Student: The target is a phosphotyrosine protein phosphatase I domain-containing protein from Bacteroidales.

Target sequence: MRMKKILIVSEGNACRSAMAEGWFSYYSRGSATVKSAGINPKALDMRAAQSMMDAVIDITKHKPKSIDEFKNEEFDIVLVMDKKLTTDIRTTIKHKNLYTYHFNPPLVSDDEKTTLKAYDALRDDIENWAFDFIHEHIKKLF

Starting binder: MSAREYLERFRRLAGGNPELERLFDDIINTKDPEERERKVRAFKRRADAAPDDEAGKLLRRVFRELVYILSQR

Tutor: All structures and binding effects here come from computed models of the complex, not from measurements.

Student: What happens with D to L at binder position 48 and S to D at 71?

Tutor: This mutant is predicted to bind worse, so the start remains the baseline. Originally, D48 grazes the target's N128 and S71 rests against its L141. A carboxylate beside that leucine may be unwelcome, but the mutant has no reliable pose to check.

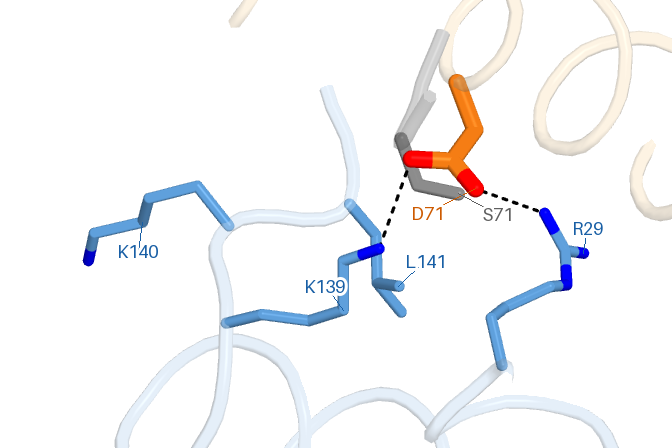
S to D at position 71 near target R29, K139, K140 and L141, with the old side chain gray, the new orange and target residues blue. Throughout, dashed lines are the polar contacts of just the one model drawn; some don't hold up in repeat predictions, and the text doesn't count them.

Student: And F to I at position 63 with R to L at 64?

Tutor: Predicted binding is far worse, with no dependable pose. In the baseline, F63 meets target F131, while R64 lies against target W23 and Y26 and pairs with E127. Removing either the ring or the charge could be costly.

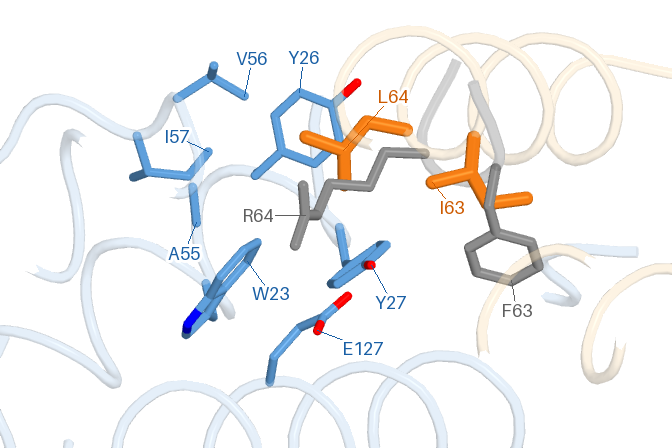
R to L at position 64 and F to I at 63, near target W23, Y26 and E127.

Student: What about R to K at position 41 and R to N at 64?

Tutor: It is predicted to bind far worse. Both arginines form salt bridges in the baseline, to target D132 and E127 respectively. Disturbing both may be too much, though the mutant's placement is too uncertain to tell.

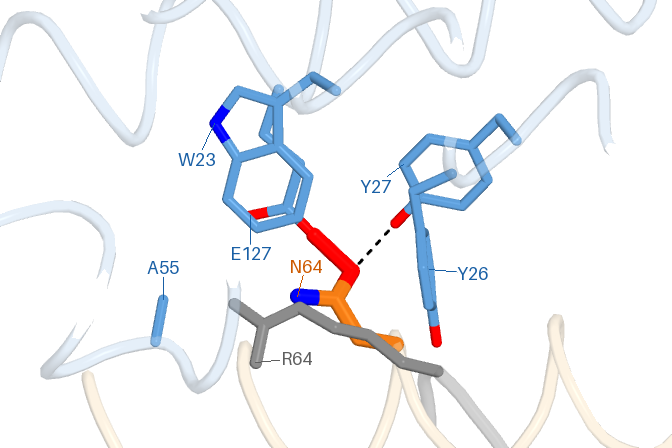
R to N at position 64, near target W23, Y26 and E127.

Student: And D to Q at position 48 with R to N at 64?

Tutor: This one is predicted to bind better and becomes the baseline. Longer and uncharged, Q48 reaches target D124 and hydrogen-bonds to E127 and N128, an acidic patch that probably disfavors aspartate. N64 gives up arginine's salt bridge but hydrogen-bonds to target Y26 and, through backbone, R29. The previous mutant also has N64, so the accompanying substitution matters.

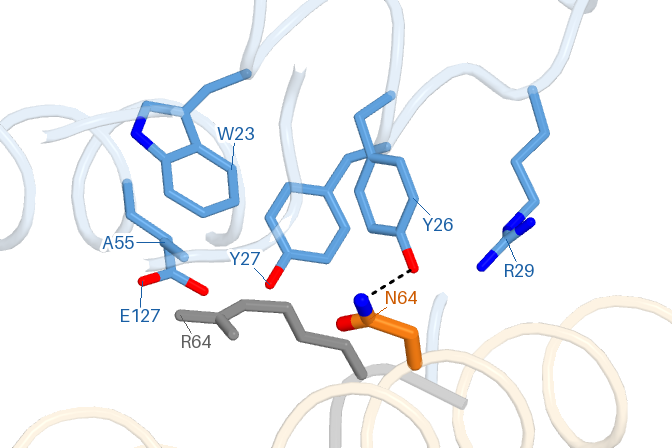
R to N at position 64, near target Y26, R29 and E127.

Student: How about R to K at position 60 and Q to I at 72?

Tutor: Predicted binding is about the same, and the baseline stays. K60 keeps target A55 but loses V56 and the E127 salt bridge, while I72 drops a faint contact with target K139. Binder K44 now touches E127, perhaps compensating.

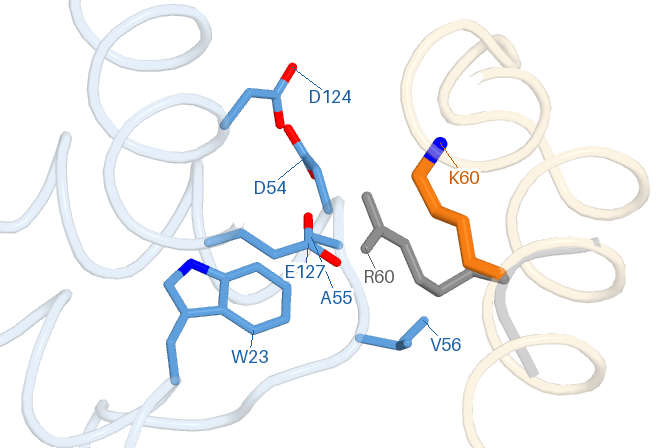
R to K at position 60, near target A55, V56 and E127.

Student: What of R to F at position 36 with F to S at 63?

Tutor: That is predicted to bind far worse. F36 settles against target F142, which arginine only brushes, but S63 loses phenylalanine's contacts with target Y27 and F131. A small polar side chain probably covers these rings poorly.

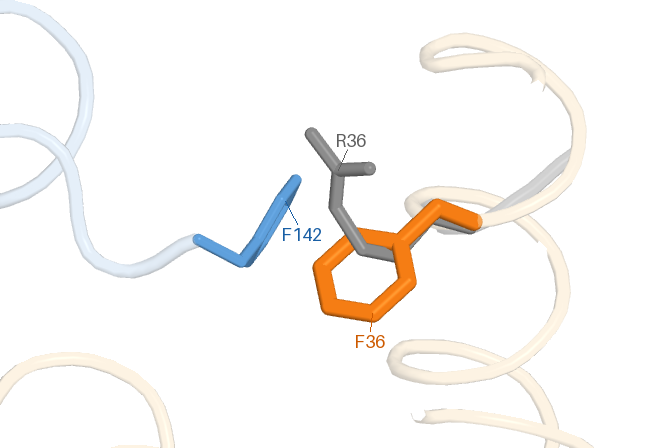
R to F at position 36, beside target F142.

Student: And D to N at position 52 with Q to E at 72?

Tutor: The mutant is predicted to bind better, and both substitutions join the baseline. D52 sits against the like charge of target D54, whereas neutral N52 hydrogen-bonds to it. E72 turns a glancing contact with target K139 into a salt bridge. Both improve the charge match, so neither gets sole credit.

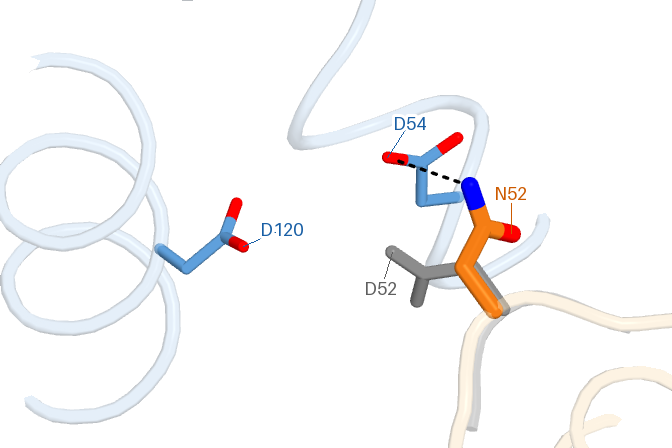
D to N at position 52, near target D54 and D120.

Student: What about E to L at position 37 and V to A at 40?

Tutor: Predicted binding is worse. L37 trades target F142 for F131 and H135, while A40 keeps F142 but loses F131. Binder R41 and V67 also lose F131, suggesting that leucine does not make up for the earlier packing.

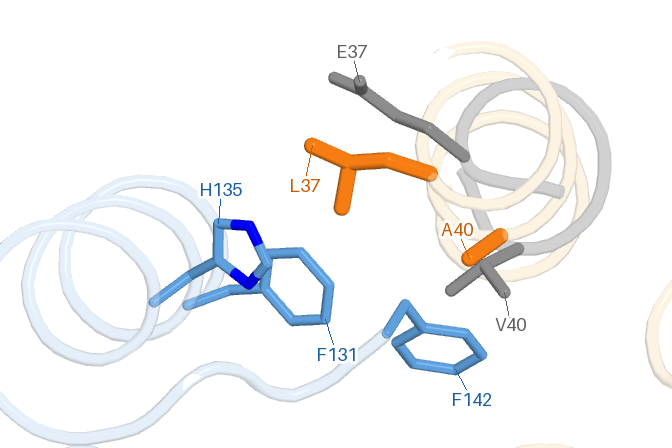
E to L at position 37 and V to A at 40, near target F131, H135 and F142.

Student: Suppose V to A at position 40 comes with R to K at 41?

Tutor: Then it is predicted to bind far worse. K41 preserves the contact with target F131 and the D132 salt bridge, but binder A40 and K44 both lose F131. Alanine may be too short, although neither mutant isolates it.

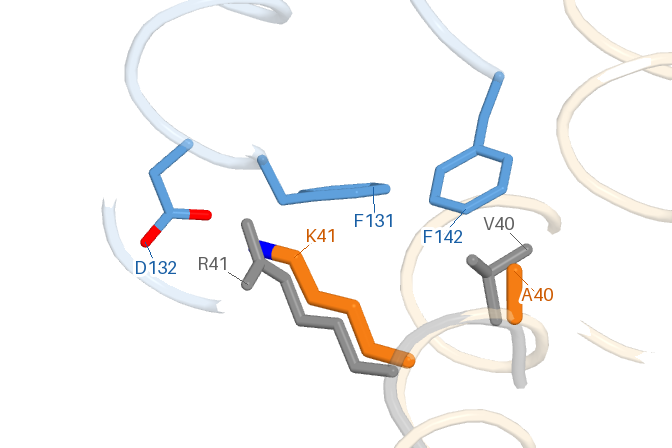
R to K at position 41 and V to A at 40, near target F131, D132 and F142.

Student: And A to V at position 47 with N to V at 64?

Tutor: This pair is predicted to bind worse. Neither residue at 47 steadily touches the target. V64 still meets target Y26 but lacks the backbone hydrogen bond seen with asparagine, which may explain the decline.

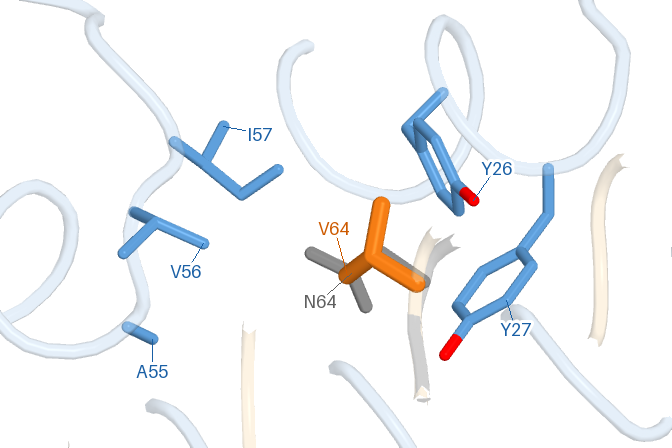
N to V at position 64, near target Y26 and Y27.

Student: How about R to I at position 60 and L to Y at 70?

Tutor: Far worse binding is predicted. I60 retains target A55 and V56 without the E127 salt bridge, and Y70 stays against target F142. The K60 mutant loses that bridge with little net effect, so I suspect that the new shapes disturb packing: binder V40 and V67 both lose target F131.

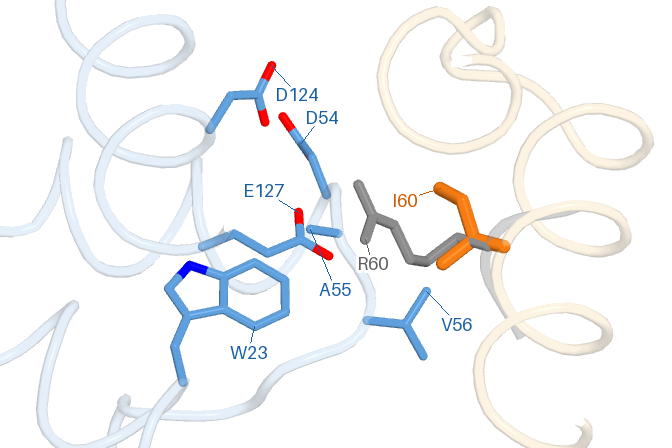
R to I at position 60, near target A55, V56 and E127.

Student: What happens with E to D at position 37 and R to L at 61?

Tutor: It is predicted to bind worse. The two positions still touch target F142 and V56 respectively, so their own contacts do not explain it. Elsewhere, binder V40 loses target F131.

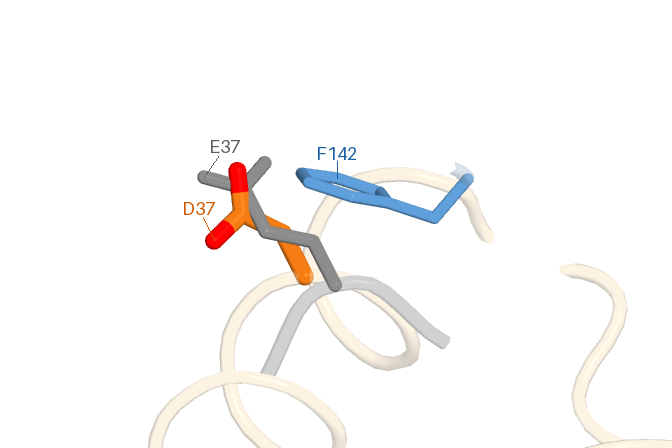
E to D at position 37, beside target F142.

Student: And V to W at position 40 with N to S at 52?

Tutor: Predicted binding is far worse, and no trustworthy pose emerges. Tryptophan may overfill valine's place against target F131 and F142, while serine may miss asparagine's hydrogen bond to target D54.

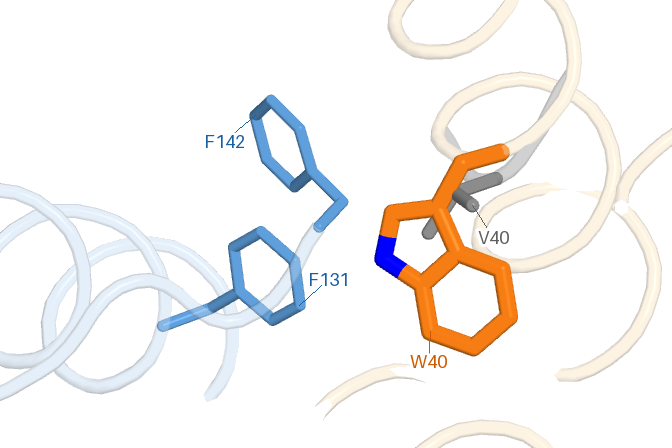
V to W at position 40, near target F131 and F142.

Student: What about N to D at position 52 and S to E at 71?

Tutor: This mutant is predicted to bind far worse and cannot be placed reliably. D52 presumably restores the repulsion with target D54. Although S71 touches target K139, it also meets L141, which may tolerate an acid poorly.

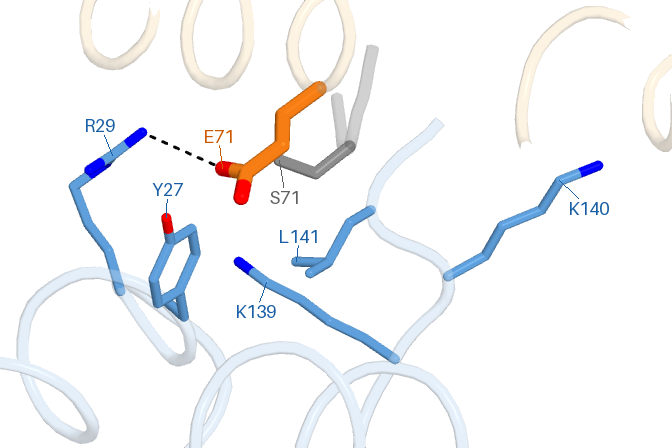
S to E at position 71, near target K139 and L141.

Student: And Q to N at position 48 with V to D at 67?

Tutor: It is predicted to bind far worse, with its pose unresolved. V67 nestles against target Y27, F131 and L141, where burying a charge is probably expensive. N48 may also fall short of glutamine's partners.

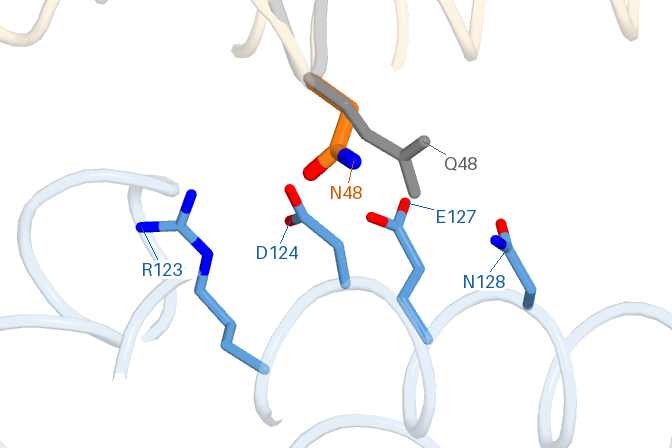
Q to N at position 48, overlaid on the baseline's pose, near target D124, E127 and N128.

Student: What if Q to N at position 48 comes with Y to Q at 68?

Tutor: The prediction is far worse binding. N48 keeps the hydrogen bond to target E127 but loses D124 and N128. Q68 retains target R29, adding a hydrogen bond to it and a contact with Y26. Shorter reach at 48 is a plausible cause, but losing the tyrosine ring may matter too.

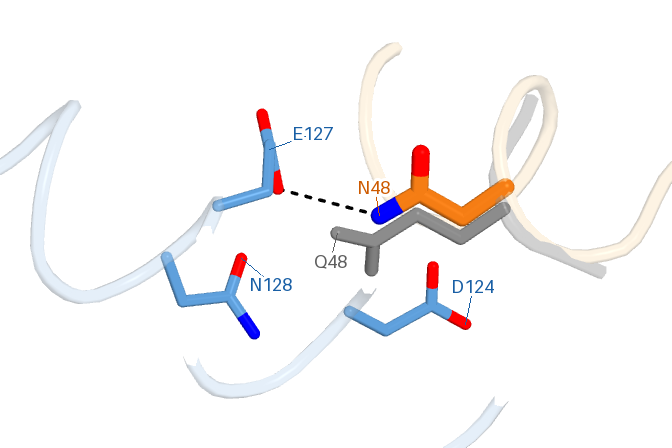
Q to N at position 48, near target D124, E127 and N128.

Student: Which design comes out best overall?

Tutor: The one with D to Q at position 48, D to N at 52, R to N at 64 and Q to E at 72. It is predicted to bind far better than the start, with a confidently modelled interface.

Final binder: MSAREYLERFRRLAGGNPELERLFDDIINTKDPEERERKVRAFKRRAQAAPNDEAGKLLRRVFNELVYILSER

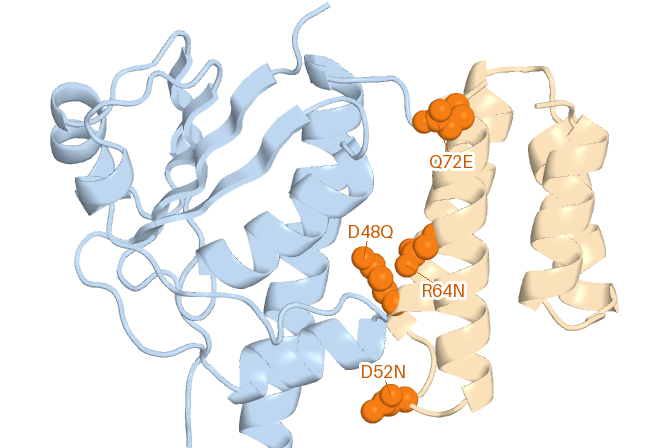
The final complex, with the target pale blue, the binder pale orange and the substituted side chains as orange spheres.

Student: So what does this target want from a binder?

Tutor: The predictions favor hydrophobic cover for target Y27, F131, L141 and F142, supplied by binder V40, V67 and L70, with F63 retained. Around that patch, they favor neutral amides: Q48 reaching target E127 and N128, N52 beside target D54, and N64 at target Y26. Binder R41, R60 and E72 complement the charges of target D132, E127 and K139, though the bridge from 60 seems dispensable.

Because the substitutions come in pairs, rules for single positions are inferences. The predictions argue against acids at binder positions 48, 52, 67 and 71, shorter side chains at 48 and 63, a bulkier one at 70, and either shrinking or greatly enlarging the valine at 40.